Designing a helical binder for a UPF0033 domain

The target is a UPF0033 domain-containing protein from Alcanivoracaceae, and the site on it poses a problem of mixed chemistry. Leucines and a proline offer nonpolar surface, but beside them lie glutamines, exposed backbone, a lysine and arginines. A binder has to cover the oily part while compensating the polar groups for any water it displaces.

Target sequence: MNEVIRMTKHQMSEHKVDLHVDASTLQCPLPLLKTRQALRQLRAGQLLEVIATDTGSANDIPAYLRQSCHALVRMGESKGCYYFVIRCGTQEP

Starting binder, a 92-residue miniprotein: SNHERLARKARRGVRKFNRLAARLKAQAEAIKDGKEKKAFLQQAAIFIQDFTEIVDDLARQPRFAKMRREFTKSFDAVMAEFNEKMKEIDRQ

Backbone model:
């Protein structure tokens, strides 16, 4: 059982993560691009979890979210993995 | 009809994406300096992400699910190739 599955289950106290993106094998800027792609598929209020190991993503993803309609609900780091829970904001219809 | 026009537009977009990805890979291979090559691959990834609008155009129409999956596979494969090349550069 890899860290992604355990962390998702650790987050399961809410039991509401709607989409999980494992970007742990990807280098900058790919984790950010995957995050943007996933958010375009979600509706407002839905939750996205992203896992990344690229250190650039620890800065790039929050920076993107600050300029967006989406909200960073939780961010963490454990054993070289960065974890982001993102609430999808209101987007164009 | 509108569905047929959308499907034709999407198929043309997929072919254009594939040709562009092939050119970008070839351009990256021609770059000798690892730092320049990695920077090129990073910009190429951003540039080709614009083609994800093809998937968005089809996202809510179940009749196009196969085309969405096929494009998504192609897109992911290209990104994985770029990622592997960048990892190779990091290893020297």
């Amino acid at each position: 059982m890899n860290e992604v599955i355990r962390m998702t289950k650790h987050q399961m106290s809410e039991h509401k993560v709607d989409l999980h993106v494992d970007a742990s094998t990807l280098q900058c800027p790919l984790p950010l691009l995957k995050t943007r792609q996933a958010l375009r598929q979600l509706r407002a209020g839905q939750l996205l979890e992203v896992i990344a190991t690229d250190t650039g993503s620890a800065n790039d993803i929050p920076a993107y979210l600050r300029q967006s309609c989406h909200a960073l609900v939780r961010m963490g780091e454990s054993k070289g993995c960065y974890y982001f829970v993102i609430r999808c904001g209101t987007q164009e219809p | 009809s509108n569905h047929e026009r959308l499907a034709r537009k999407a198929r043309r977009g997929v072919r254009k994406f594939n040709r562009l990805a092939a050119r970008l890979k070839a351009q990256a291979e021609a770059i000798k300096d690892g730092k320049e090559k990695k920077a090129f691959l990073q910009q190429a990834a951003i540039f080709i992400q614009d083609f994800t609008e093809i998937v968005d155009d089809l996202a809510r129409q179940p009749r196009f699910a196969k085309m969405r999956r096929e494009f998504t596979k192609s897109f992911d494969a290209v990104m994985a190739e770029f990622n592997e090349k960048m990892k190779e550069i990091d290893r020297q």

The binder meets the site with its second and third helices, facing a target loop from Thr25 to Pro29 and the helical stretch from Leu30 to Arg40. Each variant makes one swap in the best design so far and is compared with it. All structures and changes in binding here are predictions, not measurements.

The first swap, Phe75His, brings a predicted loss in complex formation. Phe75, on the binder's third helix, rests against the target's Gln37, whereas the histidine variant cannot be placed on the target with confidence. A smaller, more polar ring may suit this spot poorly.

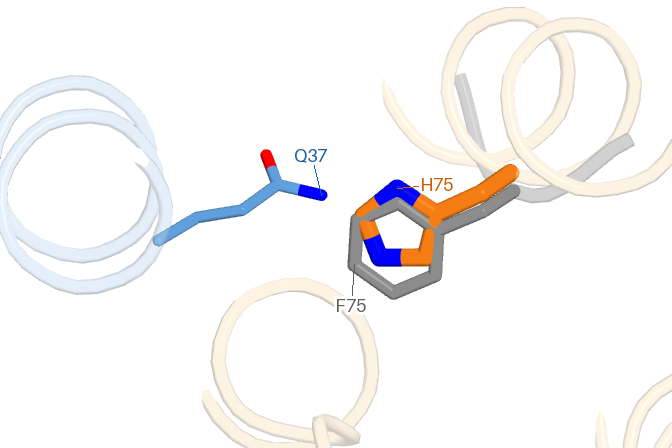
Phe75His overlaid on the earlier pose beside target Gln37, with the old side chain gray, the new one orange and target residues blue. Dashes in these pictures mark polar contacts in a single prediction; only those that persist from model to model count as bonds in the text.

The Asp76Glu change hurts predicted binding. The neighboring Asp76 forms a salt bridge with the target's Lys34, and with glutamate no reliable pose emerges. Since the charge is unchanged, the extra methylene may put the carboxylate in the wrong place.

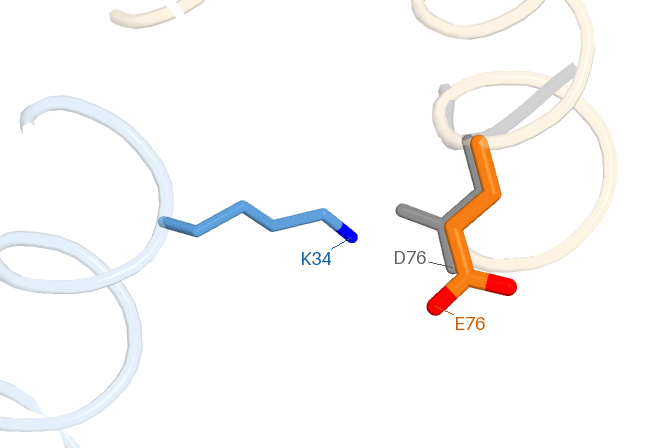
Asp76Glu overlaid on the earlier pose, with target Lys34.

The Asn83Gln variant is expected to bind less strongly. Asn83, further along the third helix, hydrogen-bonds to the backbone of the target's Thr25 and Gln27 and lies against Leu26 and Leu30. Glutamine leaves the docking uncertain. Backbone partners have little freedom to move, so the same amide on a longer arm plausibly overshoots them.

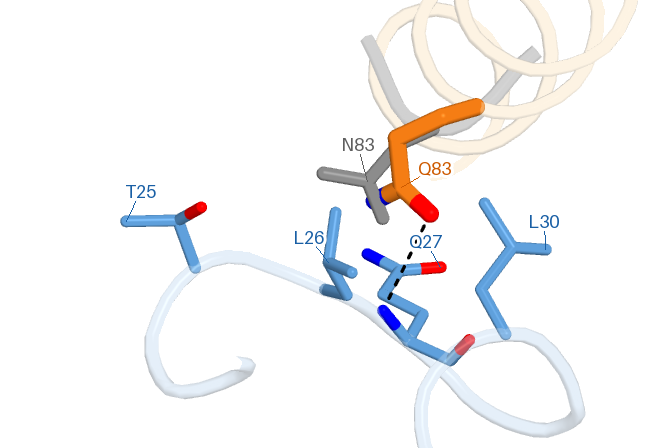
Asn83Gln with target Thr25, Leu26, Gln27 and Leu30.

For this binder, Gln49Leu hinders modelled binding. Gln49, on the second helix, touches the target's Leu33 and hydrogen-bonds to both its backbone and Arg36. Leucine could supply the nonpolar contact but not the hydrogen bonds, which may be why the variant finds no dependable pose.

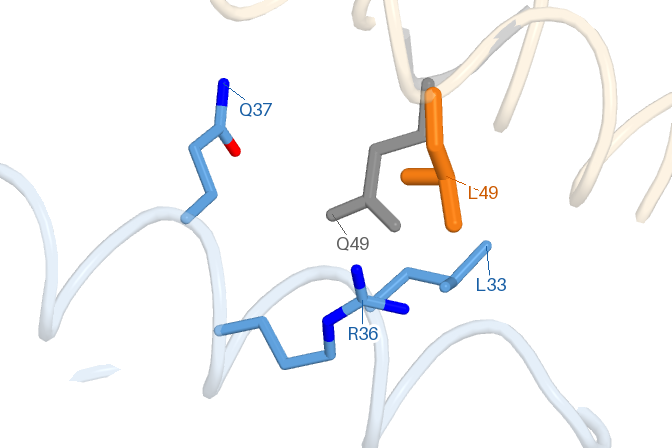
Gln49Leu overlaid on the earlier pose, with target Leu33, Arg36 and Gln37.

Phe75Met yields a large predicted gain in complex formation. Methionine lies against the target's Gln37 as phenylalanine did, and elsewhere the binder's Asp57 acquires a salt bridge with Arg40. Taken with the histidine result, this suggests that a flexible, nonpolar side chain lets the helices settle better than either ring does. The swap is carried forward.

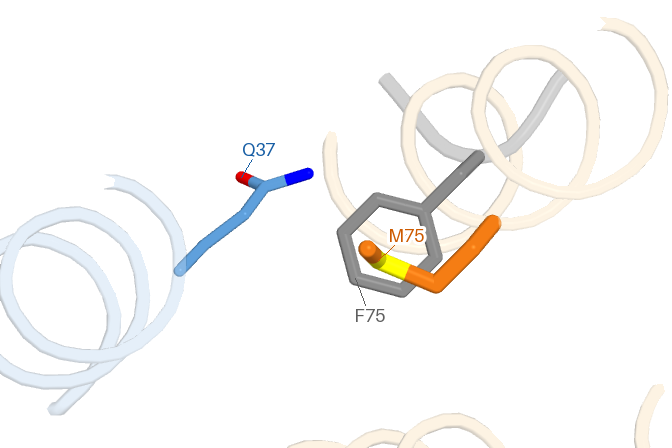
Phe75Met with target Gln37.

The Arg60Trp change hurts computed binding. Arg60, on the second helix, sits near the target's Arg40, so removing its positive charge might seem useful. Tryptophan, however, makes no lasting contact with the target. The contacts do not explain the loss, and Arg60 stays.

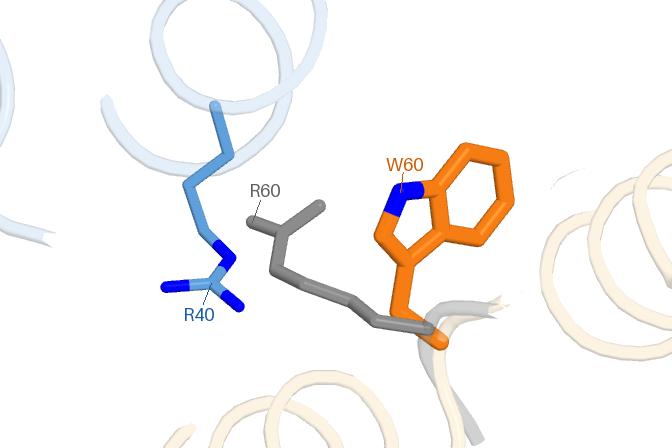
Arg60Trp with target Arg40.

The Glu53Tyr variant is predicted to bind much less strongly. Glu53, on the same helix, pairs with the target's Arg36 and rests against Arg40, while tyrosine holds neither. The binder's Thr52 now touches Arg40, but the salt bridges from Asp50 to Arg36 and Asp57 to Arg40 disappear, as does a hydrogen bond from Lys38 to Gln27. Replacing this acid with a bulky ring appears to unsettle contacts all along the helix.

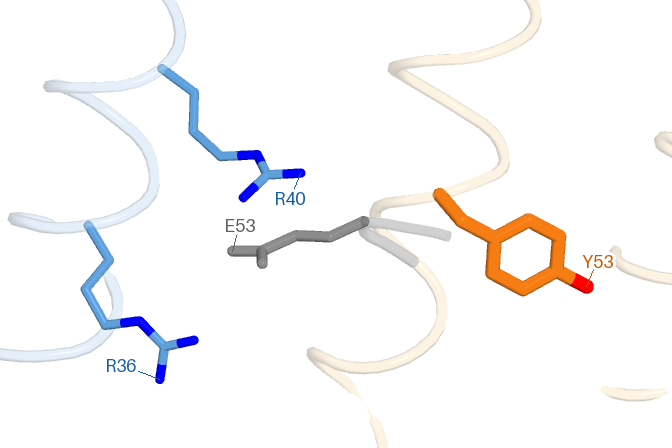
Glu53Tyr with target Arg36 and Arg40.

For this binder, Met86Leu severely hinders predicted binding. Met86, on the third helix, nestles against the target's Gln27 and Leu30, and the leucine variant has no trustworthy pose. Both residues are nonpolar, so shape is the likely issue: branched leucine may not reach where slender methionine does.

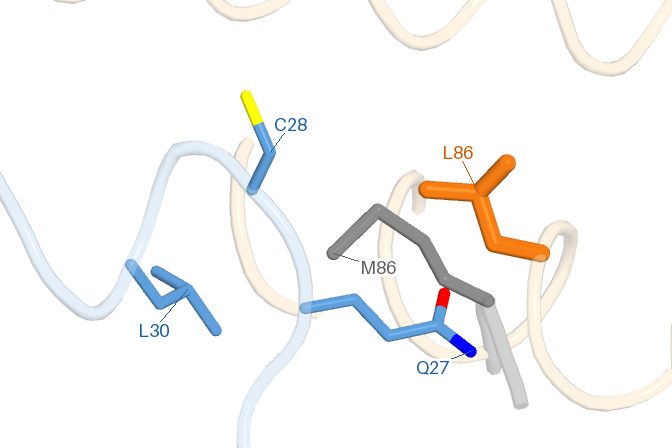
Met86Leu with target Gln27, Cys28 and Leu30.

With Glu70Ala, the predicted consequence for complex formation is a gain. Neither residue at this third-helix position keeps any contact with the target, so the interface offers no explanation. Alanine favors helical structure and might steady the binder itself. It joins Met75 in the best design so far.

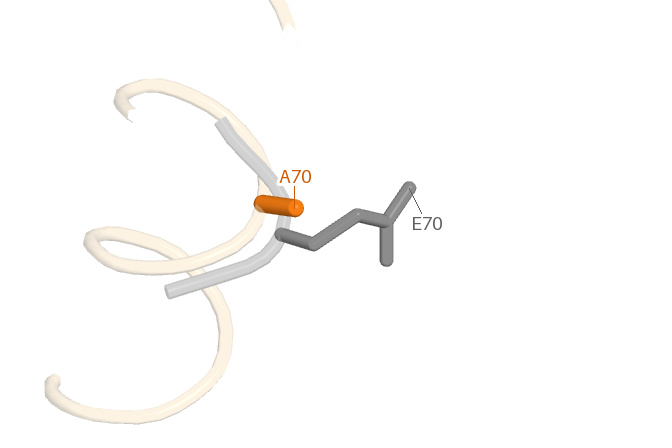
Glu70Ala, with no target residue near enough to draw.

The Asp50Glu change hurts modelled binding. Asp50, on the second helix, forms a salt bridge with the target's Arg36. Glutamate fails to keep it, and the binder's Ile46 also loses touch with Leu33. As at position 76, the reach of the acid seems to matter along with its charge.

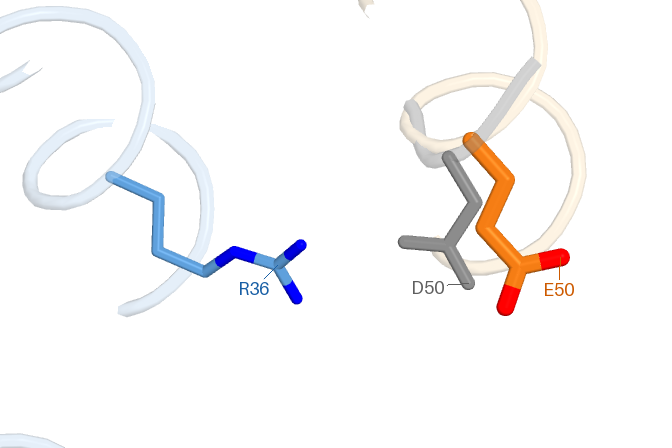
Asp50Glu with target Arg36.

The Glu53Arg variant is expected to bind less strongly. Arginine still lies against the target's Arg40, but it gives up the salt bridge to Arg36 and brings positive charges together. The binder's Met75 also parts from Gln37. Both replacements for Glu53 remove a negative charge facing arginines, a plausible shared cause of their losses.

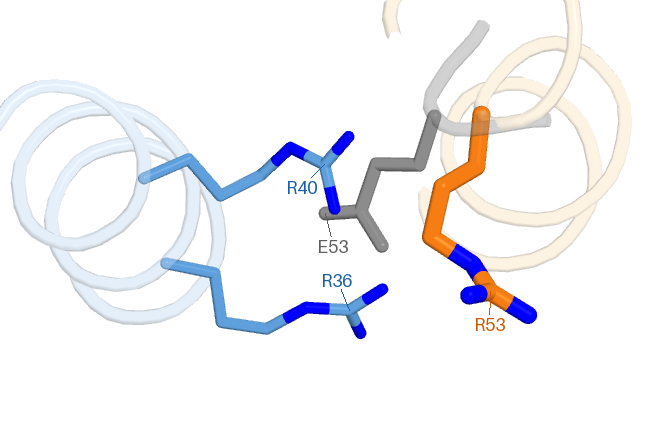
Glu53Arg with target Arg36 and Arg40.

For this binder, Phe51His helps predicted binding. Position 51 is on the second helix, and neither ring engages the target steadily. Elsewhere, the binder's Gln49 gains a hydrogen bond and close contact with Arg36, and Arg60 bonds to the backbone of Arg40, while the Glu53 salt bridge to Arg36 and the Lys87 contact with Gln27 are lost. The effect is presumably indirect, perhaps a shift in how the helices sit together. His51 is kept.

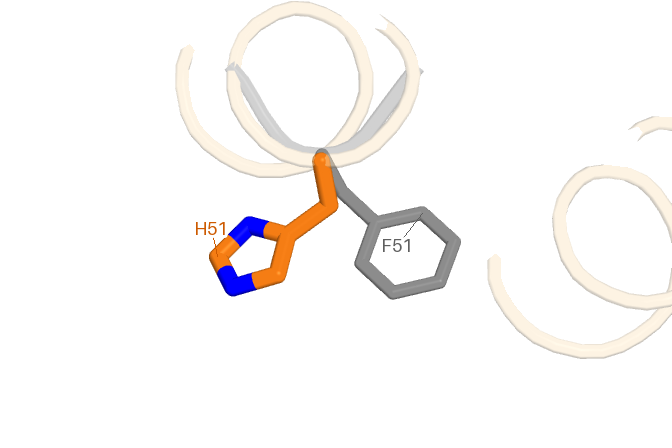
Phe51His, with no target residue close enough to show.

Ile46Arg brings a computed loss in complex formation. Ile46, on the second helix, covers the target's Pro29 and Leu33, whereas arginine retains only Pro29. The binder's Glu53 regains its salt bridge with Arg36 and adds a backbone hydrogen bond to Arg40, but these evidently do not compensate. A long, charged side chain is probably a poor cover for this nonpolar patch.

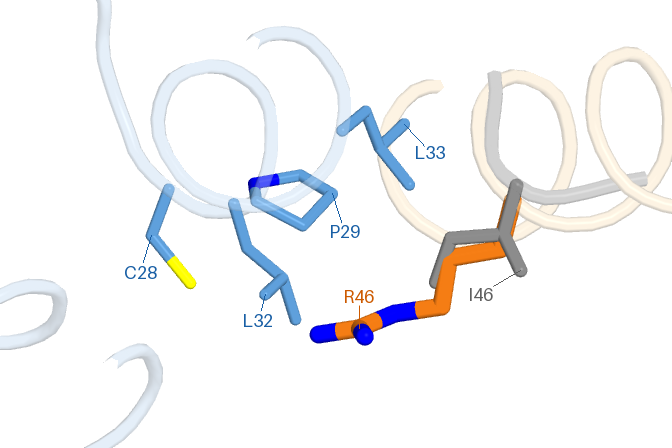
Ile46Arg with target Cys28, Pro29, Leu32 and Leu33.

The Lys38Arg change hurts predicted binding badly. Lys38, on the second helix, hydrogen-bonds to the target's Gln27, while arginine bonds to the backbone of Cys28 instead. On the binder's third helix, hydrogen bonds from Asp76 to Gln37 and from Asp90 to Gln27 vanish. The larger head group may pull the interface out of register despite carrying the same charge.

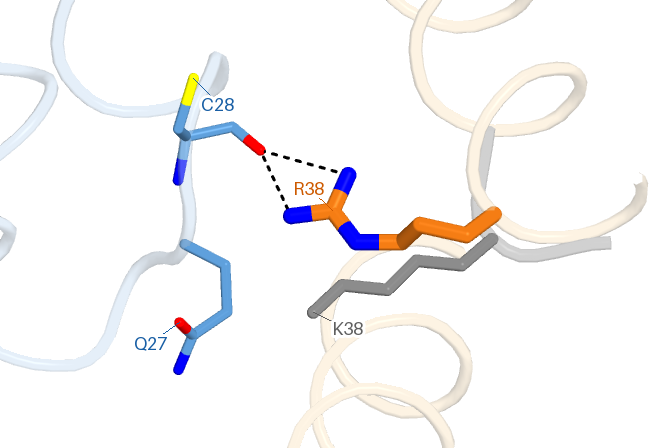
Lys38Arg with target Gln27 and Cys28.

The Phe71Leu variant is predicted to bind more strongly. Neither side chain at this third-helix position stays in touch with the target. The binder's Glu53 nevertheless recovers its salt bridge with Arg36 and makes a backbone hydrogen bond to Arg40, while Gln49 lets go of Arg36 and Arg60 loses its bond to Arg40. A smaller nonpolar residue may let the binder repack, though this exchange of contacts does not settle the cause. Leu71 is carried forward.

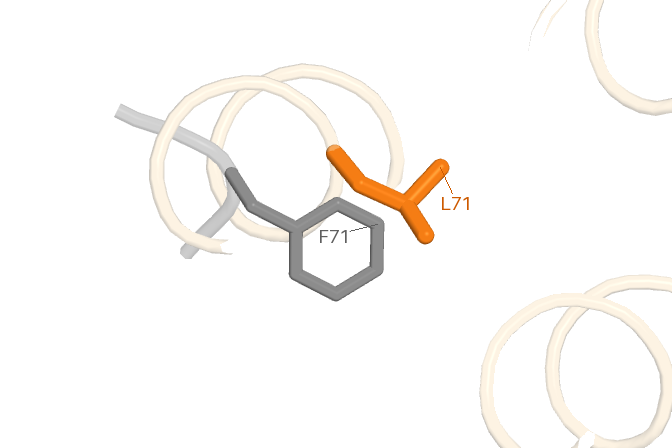
Phe71Leu, with no target residue within drawing range.

For this binder, Lys87Val is roughly neutral for modelled binding. Lys87, on the third helix, only grazes the target's Thr25 and Gln27, while valine sits against Gln27. A closer contact at the rim need not bring a benefit, and lysine is retained.

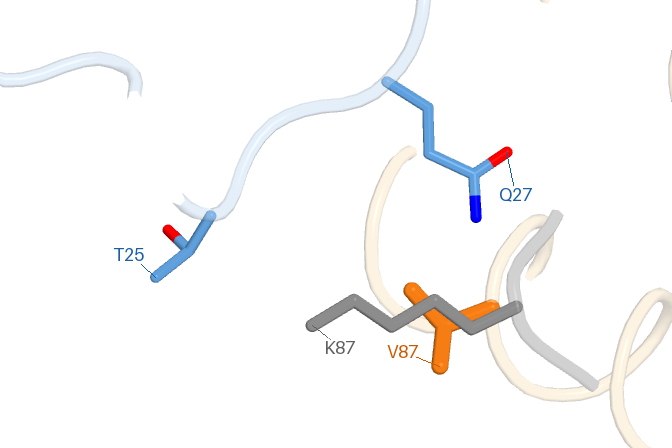
Lys87Val with target Thr25 and Gln27.

The best design overall combines Phe75Met, Glu70Ala, Phe51His and Phe71Leu. It is predicted to bind far better than the starting design, and its interface is modelled with confidence.

Final binder sequence: SNHERLARKARRGVRKFNRLAARLKAQAEAIKDGKEKKAFLQQAAIFIQDHTEIVDDLARQPRFAKMRRALTKSMDAVMAEFNEKMKEIDRQ

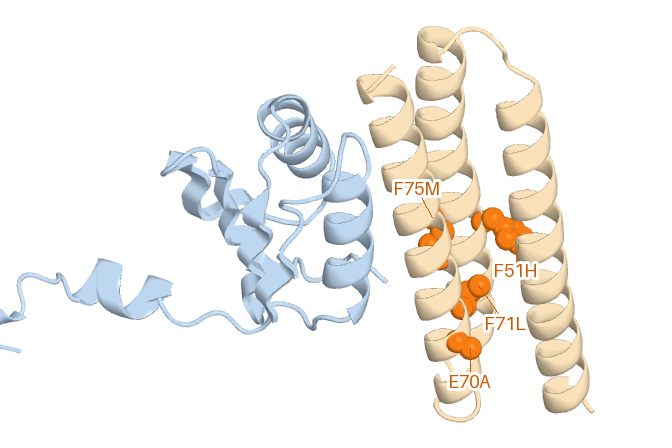
The whole final complex, with the target pale blue, the binder pale orange and the side chains that differ from the start shown as orange spheres.

At the target's loop, the predictions favor polar groups of exact reach. The binder's Asn83 bonds to the backbone of Thr25 and Gln27, Gln42 to the backbone of Cys28, and Lys38 and Asp90 to Gln27. The nonpolar patch takes Ile46 over Pro29 and Leu33, with Met79 and Met86 over Leu30, while Gln49 combines contact with Leu33 and a hydrogen bond to its backbone. The target's basic residues call for acids: Asp76 for Lys34, Asp50 and Glu53 for Arg36, and Asp56 and Asp57 for Arg40. Of these interface positions, 42, 56, 57, 79 and 90 are never varied, so their roles rest on the modelled structure alone.

The predictions argue against lengthening the side chains at binder positions 38, 50, 76 and 83, branching the one at 86, charging the one at 46, or giving up the amide at 49 or the acid at 53. They favor leaving those contacts in place and adjusting their surroundings, with flexible methionine at 75 and smaller residues at 51, 70 and 71, none of which is among the steady target contacts in the final model.